# Substitutions in a nanobody against a Thioflexithrix psekupsensis cupin

The target was a cupin from Thioflexithrix psekupsensis.

Target sequence: MLLVKGNLFDTPSIPSASEHFEVLLQESGGQIERIISHHYASPPDFWYDSPQSEWVVLLRGQAALEFTDNTNTETILLNSGDYCRIAPRQRHRIAWTAENTLWLAVHFAESSPCD

Starting nanobody, numbered sequentially rather than by an antibody scheme: QVQLQESGGGLEQPGGSLRLSCATSGVTFRPPQLGWYRQAPGKQRELVATFRGGYRVGYADFVEGRFTISRDNAKNTVYLQMNGLRPEDTAVYYCHAYLYDEESGQPVDYWGQGTQVTVSS

Modelled complex:
Amino acid sequence: MLLVKGNLFDTPSIPSASEHFEVLLQESGGQIERIISHHYASPPDFWYDSPQSEWVVLLRGQAALEFTDNTNTETILLNSGDYCRIAPRQRHRIAWTAENTLWLAVHFAESSPCD
Amino acid sequence: QVQLQESGGGLEQPGGSLRLSCATSGVTFRPPQLGWYRQAPGKQRELVATFRGGYRVGYADFVEGRFTISRDNAKNTVYLQMNGLRPEDTAVYYCHAYLYDEESGQPVDYWGQGTQVTVSS
Repeated sequence: MLLVKGNLFDTPSIPSASEHFEVLLQESGGQIERIISHHYASPPDFWYDSPQSEWVVLLRGQAALEFTDNTNTETILLNSGDYCRIAPRQRHRIAWTAENTLWLAVHFAESSPCD
Repeated sequence: QVQLQESGGGLEQPGGSLRLSCATSGVTFRPPQLGWYRQAPGKQRELVATFRGGYRVGYADFVEGRFTISRDNAKNTVYLQMNGLRPEDTAVYYCHAYLYDEESGQPVDYWGQGTQVTVSS
């Protein structure tokens, strides 16, 4: 029996061109994060990475993620229910999101990419 | 209210190092952006390094691995460790946050006053 219950779809309103980040669970092995992106894009030509492995699913809305390495750039389109893995140090950015886009991200502190 | 105050700038020789600090107050826990911009004389302000939502970091291509952004949440401080300095890094460096402003109801950019970094040629 769970002692605490929540609903990911109970989201605050946020202004356009913004994001809201909330940690839902943090443990020594990782964390679970809810992200709300409202008609948002990463700064032009700007790439992010993290030492953590990340698994992210889009629960509502739509988004395009861009991934790059030294040679290639790939775009992944996500609709509700789609997920992807972001490897440690994998450079990525948000090309665009729809309004009121809802993500669930899971981070692993010591994951290795499969392979 | 949001306040950002930089320190740690100065004069260095090529190849040298500096560590910039930004004391923050009123900054939300995980803003969409929290980091550093710079502006050289006669040029537009450009993004150097920033956090997205607290964990993800980004660097401009010109950084080329020489700078490292970090934060100490207990001290409410964001750092920029600058190694391998070049004359082209000469600029005013600004602490920056992009986050929701409750009074306006909109996301806004907040800026510190800047700290000068000068790398001799």

All structures were predicted, and each effect came from comparing modelled interfaces, not from measurement.

## G53H

Gly53 in the binder's CDR2, which grazed target Phe21 and Glu33, became histidine. This variant was expected to bind far more weakly than the parent (the best design so far, here the starting nanobody).

His53 rested against target Phe21, and binder Arg30 traded its salt bridge to target Glu33 for a hydrogen bond to Gln26. The ring may have crowded a spot that suited glycine.

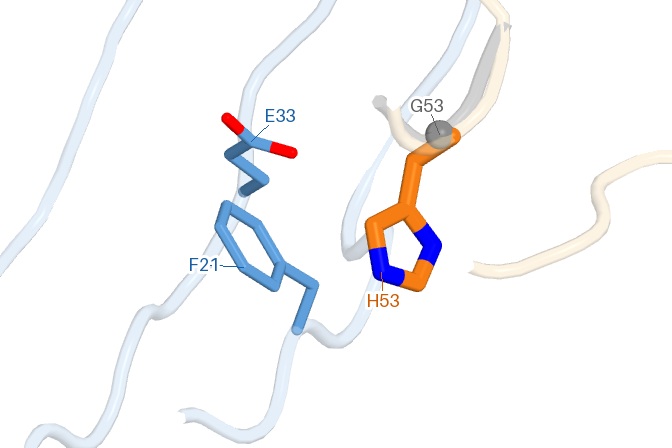
G53H near target Phe21 and Glu33, with the old binder laid onto the new pose, the old residue in gray, the new in orange and the target's in blue. In every panel, a dashed line is a polar contact in that particular model; the text goes by what most predictions agree on, which may be fewer bonds.

## Y59K

Lysine replaced CDR2 Tyr59, which lightly touched target Phe46 and Trp47. The binder bearing Y59K was predicted to stick less well than the parent.

Lys59 made the same faint contacts, so these did not explain the loss. A flexible, charged side chain may have suited the aromatic surroundings less well.

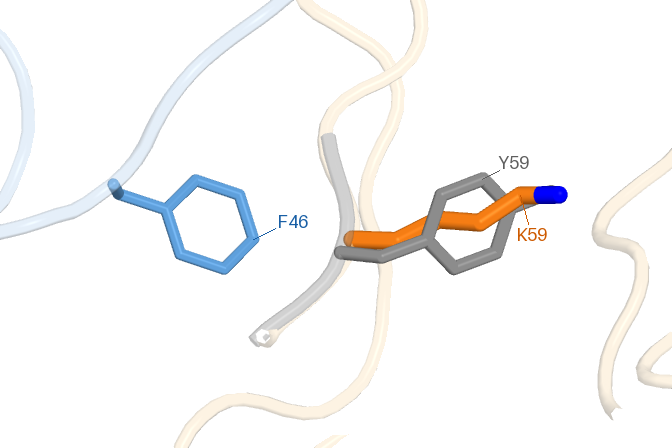
Y59K beside target Phe46.

## R52G, R56Y and G105N

In CDR2, Arg52 formed a salt bridge with target Glu19 and lay against Phe21, Tyr48 and Ile94, while binder Arg56 paired with target Glu33 and Glu54 and touched Tyr48. Gly105 in CDR3 grazed target Pro15. With all three substituted, predicted affinity fell sharply.

The variant could not be placed reliably on the target. Removing two positive charges that faced acidic residues was a plausible cause, but no substitution was isolated.

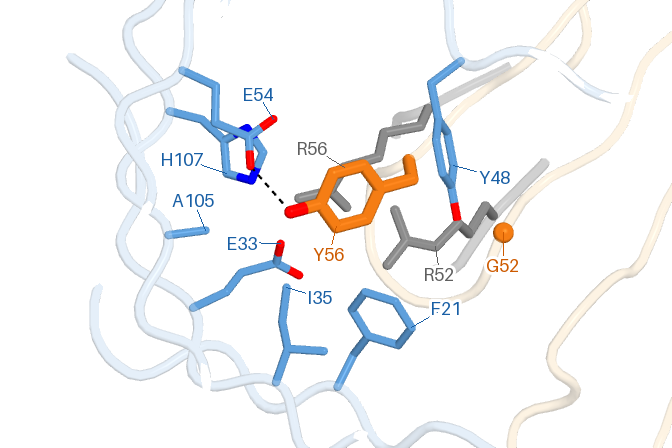
R56Y and R52G with target residues including Phe21, Glu33, Tyr48 and Glu54.

## F51K

Phe51 in CDR2, in marginal contact with target Tyr48, became lysine. Modelled binding strength shrank.

Lys51 had no consistent partner, and the pose shifted. Binder Val57 and Tyr59 gained backbone hydrogen bonds, but binder Arg30 lost its links to target Gln31 and Glu33, and binder Leu47 left target Pro43. The phenylalanine probably mattered by supporting the shape of CDR2.

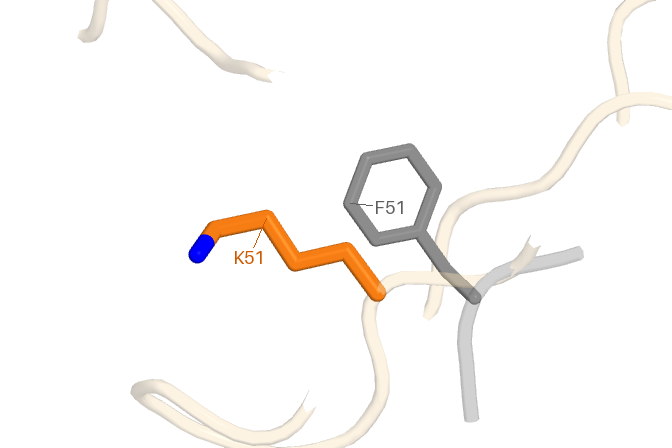
F51K, with no target residue near enough to draw.

## P32A, Y55F and V57T

Pro32 in CDR1 lay against target Glu19. In CDR2, Tyr55 hydrogen-bonded to target Gln31, and Val57 paired its backbone with that of target Asp49. When the three substitutions were assessed, the binder underperformed the parent in prediction.

Thr57 kept the backbone bond. Phe55, lacking a hydroxyl, touched target Gln31 without bonding to it, and Ala32 only grazed target Glu19 and Phe21. Binder Arg30 also lost its salt bridge. Several small losses may have added up.

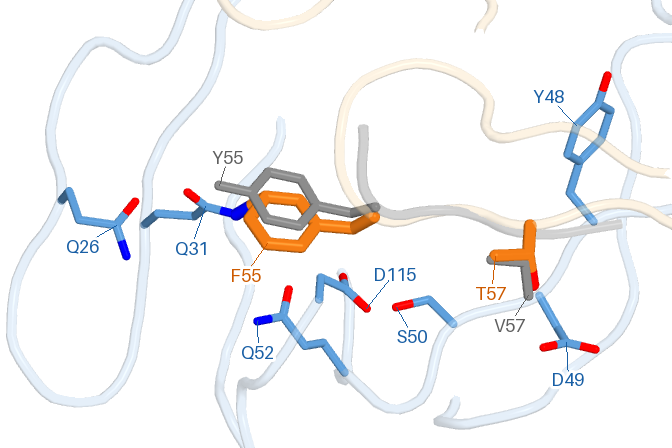
Y55F and V57T with target residues including Gln31, Asp49 and Ser50.

## R56E, G58Y and G105W

Binder Arg56 bridged target Glu33 and Glu54, Gly58 in CDR2 skimmed target Phe46, Trp47 and Tyr48, and binder Gly105 grazed target Pro15. For this triple variant, binding was expected to be much weaker than the parent's.

No dependable pose emerged. A glutamate facing two target glutamates would invite repulsion, and either new aromatic ring could have added crowding.

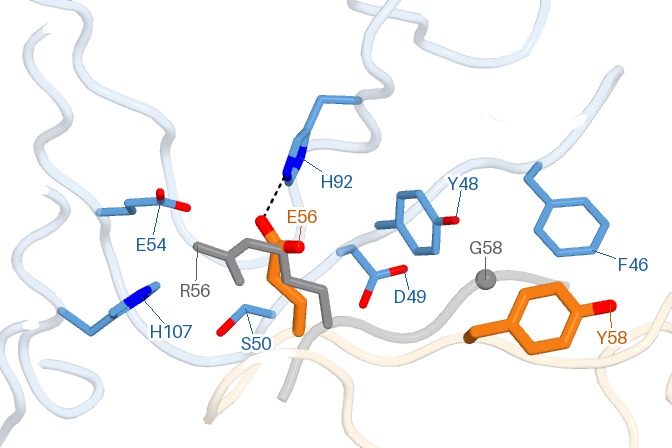
R56E and G58Y with target residues including Phe46, Tyr48 and Glu54.

## G53R

Arginine replaced binder Gly53, which just reached target Phe21 and Glu33. The binder bearing G53R was predicted to hold the target far worse than the parent.

Its placement was too uncertain to assign contacts. Although target Glu33 offered an opposite charge, there was probably too little room for a long side chain.

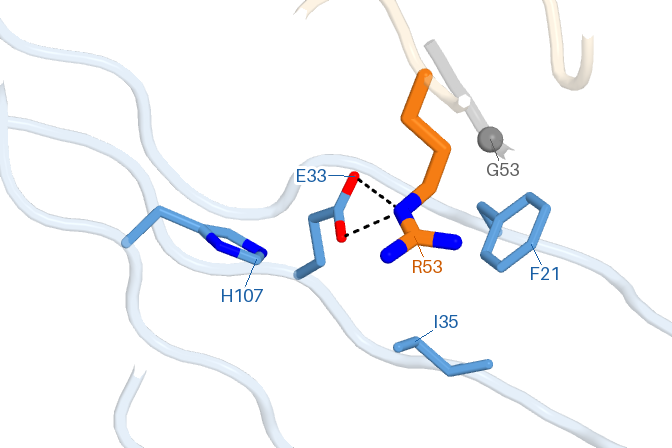
G53R with target Phe21, Glu33, Ile35 and His107.

## G58S

Binder Gly58, lying lightly along target Phe46, Trp47 and Tyr48, became serine. With this substitution, computed affinity decreased steeply.

The model found no convincing pose. That so small an addition did so much suggested either a tight approach between the two backbones or a conformation that needed glycine.

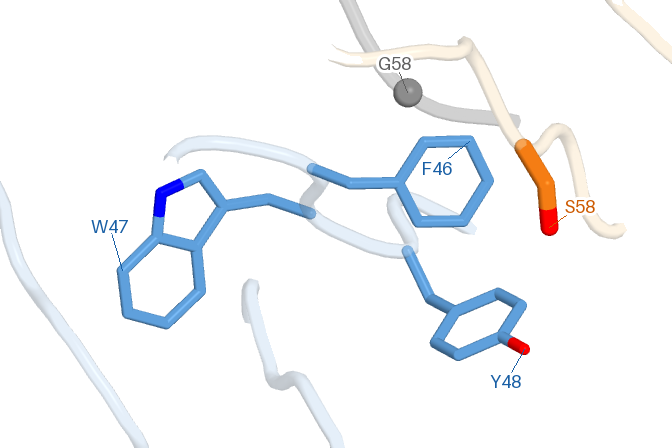
G58S with target Phe46, Trp47 and Tyr48.

## R52N, R56H and Y59H

Binder Arg52 and Arg56 supplied salt bridges to target Glu19, Glu33 and Glu54, and binder Tyr59 brushed target Phe46 and Trp47. For the variant replacing all three, predicted binding strength shrank greatly.

The complex had no reliable arrangement. Histidine is shorter than arginine and mostly neutral, so it probably could not bridge the glutamates from position 56, though the other substitutions may have contributed.

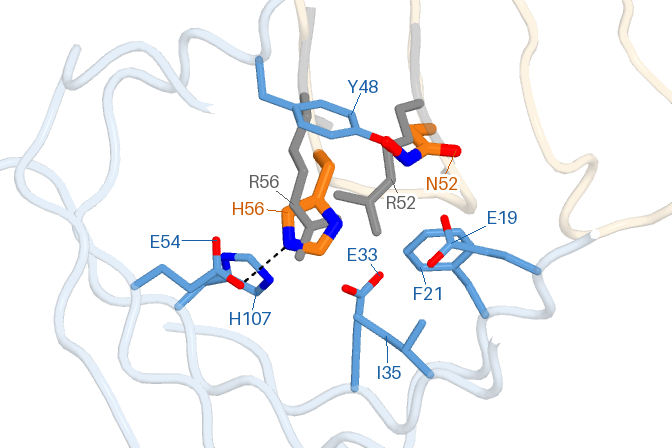
R56H and R52N with target residues including Glu19, Glu33, Tyr48 and Glu54.

## T50L

Thr50 in CDR2, which sat against target Phe46 and Tyr48, became leucine. The assessed binder outperformed the parent in prediction, and T50L was carried forward.

Leu50 packed against target Phe46, and a larger, nonpolar side chain plausibly suited that ring better. Binder Arg52 gained a hydrogen bond to target Tyr40, while binder Tyr55 lost its bond to target Gln31. Binder Arg30 again swapped target Glu33 for Gln26, so losing that salt bridge was unlikely to explain the earlier setbacks alone.

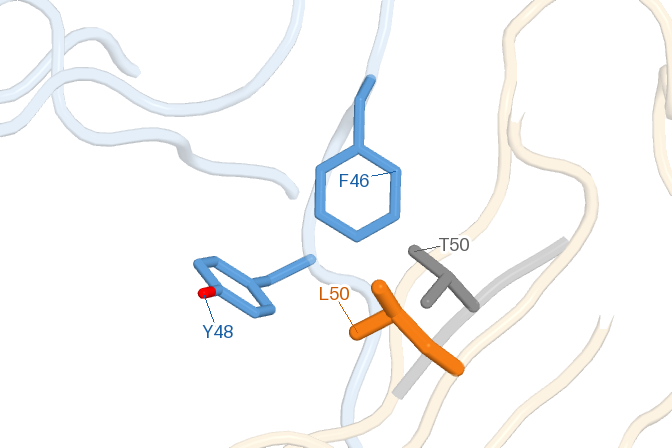
T50L with target Phe46 and Tyr48.

## Y100W

Tryptophan replaced CDR3 Tyr100, which in the new parent lay against target His20 and hydrogen-bonded to the backbone of target Phe21. Binding was expected to be weaker than the parent's.

Trp100 touched target Pro12, Ile14 and His20 but lacked the backbone bond, and binder Arg30 lost its bond to target Gln26. The broader packing apparently did not make up for the tyrosine's polar contact.

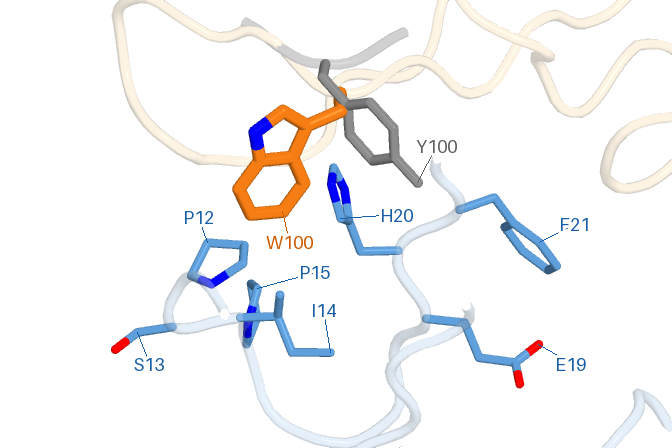
Y100W with target residues including Pro12, Ile14, His20 and Phe21.

## G53Q

Binder Gly53, still grazing target Phe21 and Glu33, became glutamine. The binder bearing G53Q was modelled as sticking far worse than the parent.

Gln53 leaned on target Phe21, while binder Arg30 and Arg52 lost contact with target Val23 and Tyr40, respectively. Histidine, arginine and glutamine had all fared badly here, pointing to limited space or a need for glycine's backbone freedom.

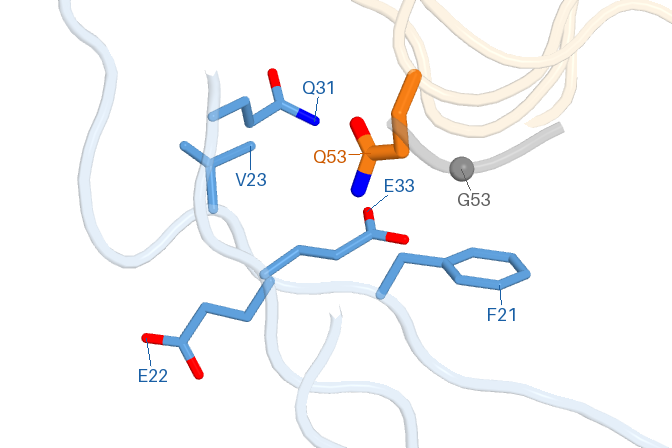
G53Q with target residues including Phe21, Val23 and Glu33.

## P32D

Aspartate replaced CDR1 Pro32, which by now only brushed target Phe21. With this substitution, predicted affinity increased, and P32D joined T50L in the parent.

Asp32 packed against target His20 and Phe21, hydrogen-bonding to the histidine and to the phenylalanine's backbone. Binder Val57 also gained contact with target Ser50. The carboxylate, which accepts hydrogen bonds as proline's ring cannot, probably outweighed the bonds lost by binder Arg30 and Tyr100.

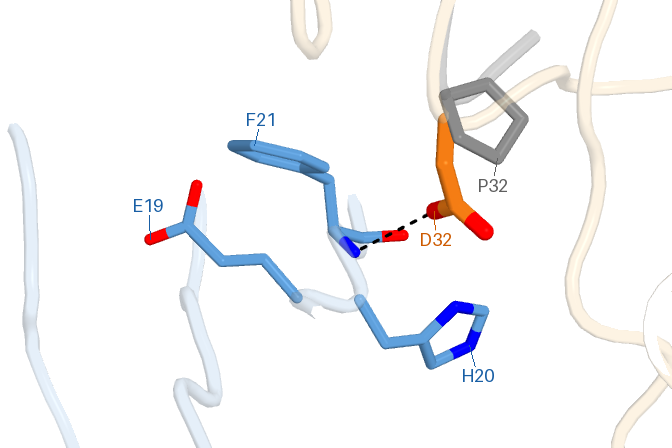
P32D with target Glu19, His20 and Phe21.

## G58T, Y59Q and Y98N

Binder Gly58 skimmed the target from Phe46 to Asp49, and binder Tyr59 now paired its backbone with target Trp47 and touched Asp49. Tyr98 in CDR3 grazed target Ser18. For this variant, computed binding strength dropped severely.

No trustworthy pose was found. Given the G58S result, threonine at 58 may have been enough to cause this, though it was not tested alone.

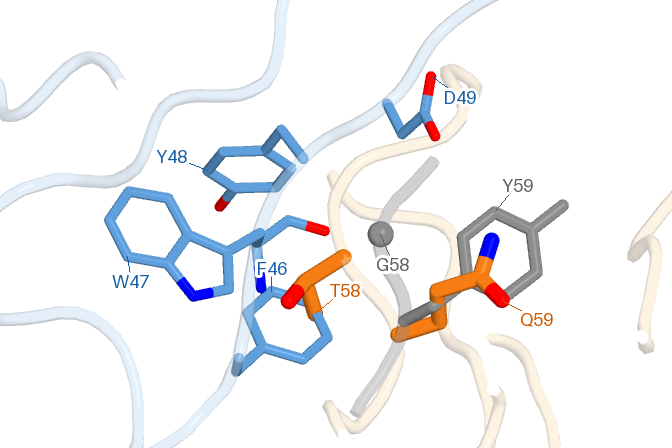
Y59Q and G58T with target Phe46, Trp47, Tyr48 and Asp49, the variant laid onto the earlier design's pose.

## R56T, Y59F and E102P

Binder Arg56 bridged target Glu33 and Glu54, touched Tyr48 and hydrogen-bonded to His107. Binder Tyr59 engaged target Trp47 and Asp49. Glu102 in CDR3 touched target Pro12 and bonded to His20, close to the like-charged Glu22. On assessment, the triple variant was predicted to underperform the parent.

Thr56 kept only target Tyr48, Phe59 kept only the backbone bond, and Pro102 had no stable contact. The lost salt bridges were a likely cost, but one that could not be separated from the others.

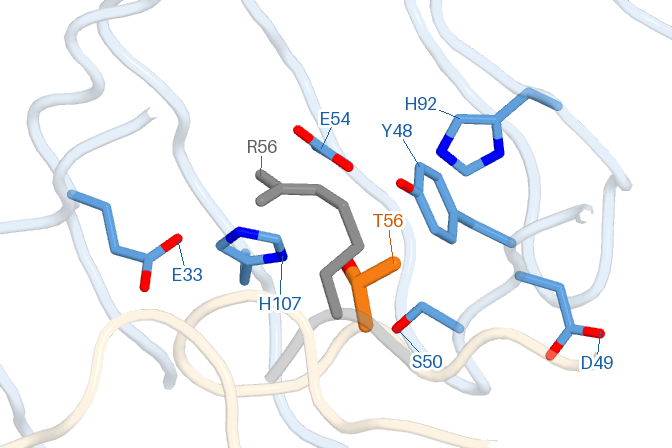
R56T with target residues including Glu33, Tyr48, Glu54 and His107.

## R52I

Isoleucine replaced binder Arg52, which paired with target Glu19, touched Phe21 and hydrogen-bonded to Tyr40 and Tyr48. Binding was expected to be on par with the parent's, and the substitution was not kept.

Ile52 nestled among target Phe21, Phe46 and Tyr48. Nonpolar packing in this aromatic patch seemed to serve as well as the arginine's polar bonds.

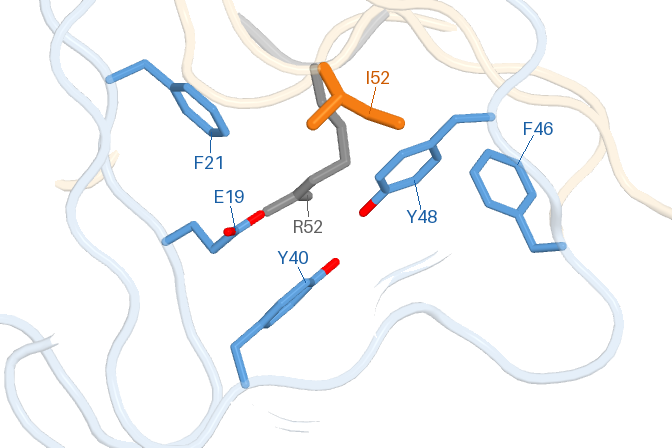
R52I with target Glu19, Phe21, Tyr40, Phe46 and Tyr48.

## G54E

Gly54 in CDR2, whose backbone hydrogen-bonded to target Glu33, became glutamate. The binder bearing G54E was predicted to stick about as well as the parent, which stayed unchanged.

The new glutamate only grazed target Val23 and Gln26. Binder Tyr55 gained packing against target Val23 and Glu33, while binder Arg52 lost its bonds to target Tyr40 and Tyr48. Gains and losses may have cancelled.

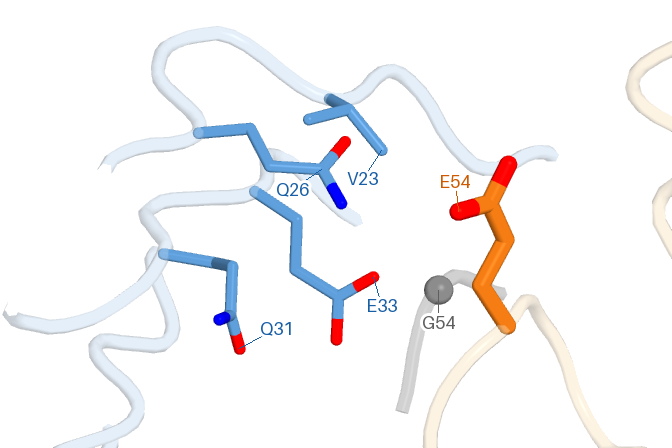
G54E with target Val23, Gln26, Gln31 and Glu33.

## R52A, G54E and Y55R

Binder Arg52 contacted target Glu19, Phe21, Tyr40 and Tyr48, and binder Gly54 bonded to target Glu33. Binder Tyr55 hydrogen-bonded to target Gln26 and lay against Gln31, Gln52 and His107. With the three substitutions, predicted affinity increased, and all were kept.

Ala52 still touched target Phe21 and Tyr48. Binder Glu54 packed against target Val23 and hydrogen-bonded to Gln31. Arg55 retained the tyrosine's packing partners and bonded to the backbone of target Gly29. Since G54E alone had been neutral, the gain probably required one or both of the other substitutions.

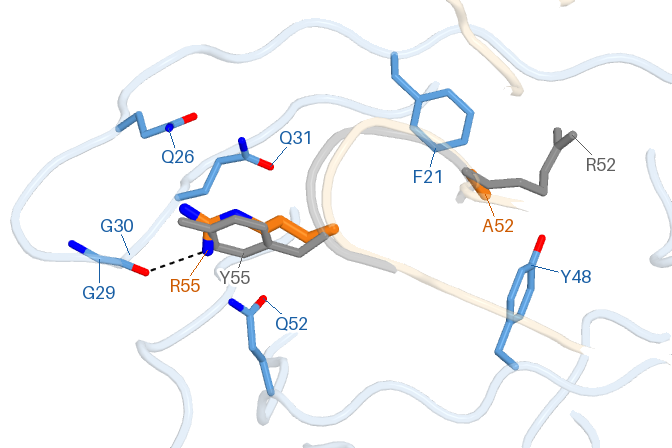
Y55R and R52A with target residues including Phe21, Gly29, Gln31 and Tyr48.

## The resulting design

The best design carried P32D, T50L, R52A, G54E and Y55R. It had a confidently modelled interface and was predicted to bind far better than the starting nanobody.

Final sequence: QVQLQESGGGLEQPGGSLRLSCATSGVTFRPDQLGWYRQAPGKQRELVALFAGERRVGYADFVEGRFTISRDNAKNTVYLQMNGLRPEDTAVYYCHAYLYDEESGQPVDYWGQGTQVTVSS

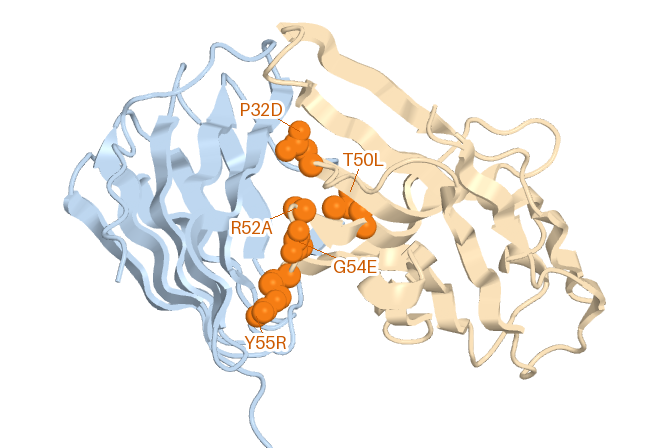
The final complex, with the target in pale blue, the binder in pale orange and the side chains that differ from the start as orange spheres.

## What the predictions favored

The predictions favored an interface centred on CDR2. Leucine at binder position 50 suited target Phe46, and position 52 accepted a nonpolar side chain against target Phe21 and Tyr48. Binder Arg56 met target Glu33 and Glu54, and every variant that replaced it fared worse, although it was never changed alone. Binder Val57 and Tyr59 paired their backbones with target Asp49 and Trp47. Glutamate at binder position 54 and arginine at 55 were favored as a set with Ala52.

Outside CDR2, the models preferred a hydrogen-bond acceptor, aspartate, at binder position 32 beside target His20 and Phe21, and tyrosine over tryptophan at 100. Framework Leu47 covered target Pro43 and Phe46, and framework Asp61 paired with target Arg91, though neither was varied.

Above all, the predictions argued against adding side chains at binder Gly53 and Gly58, despite their faint contacts. They also disfavored lysine in place of binder Phe51 or Tyr59.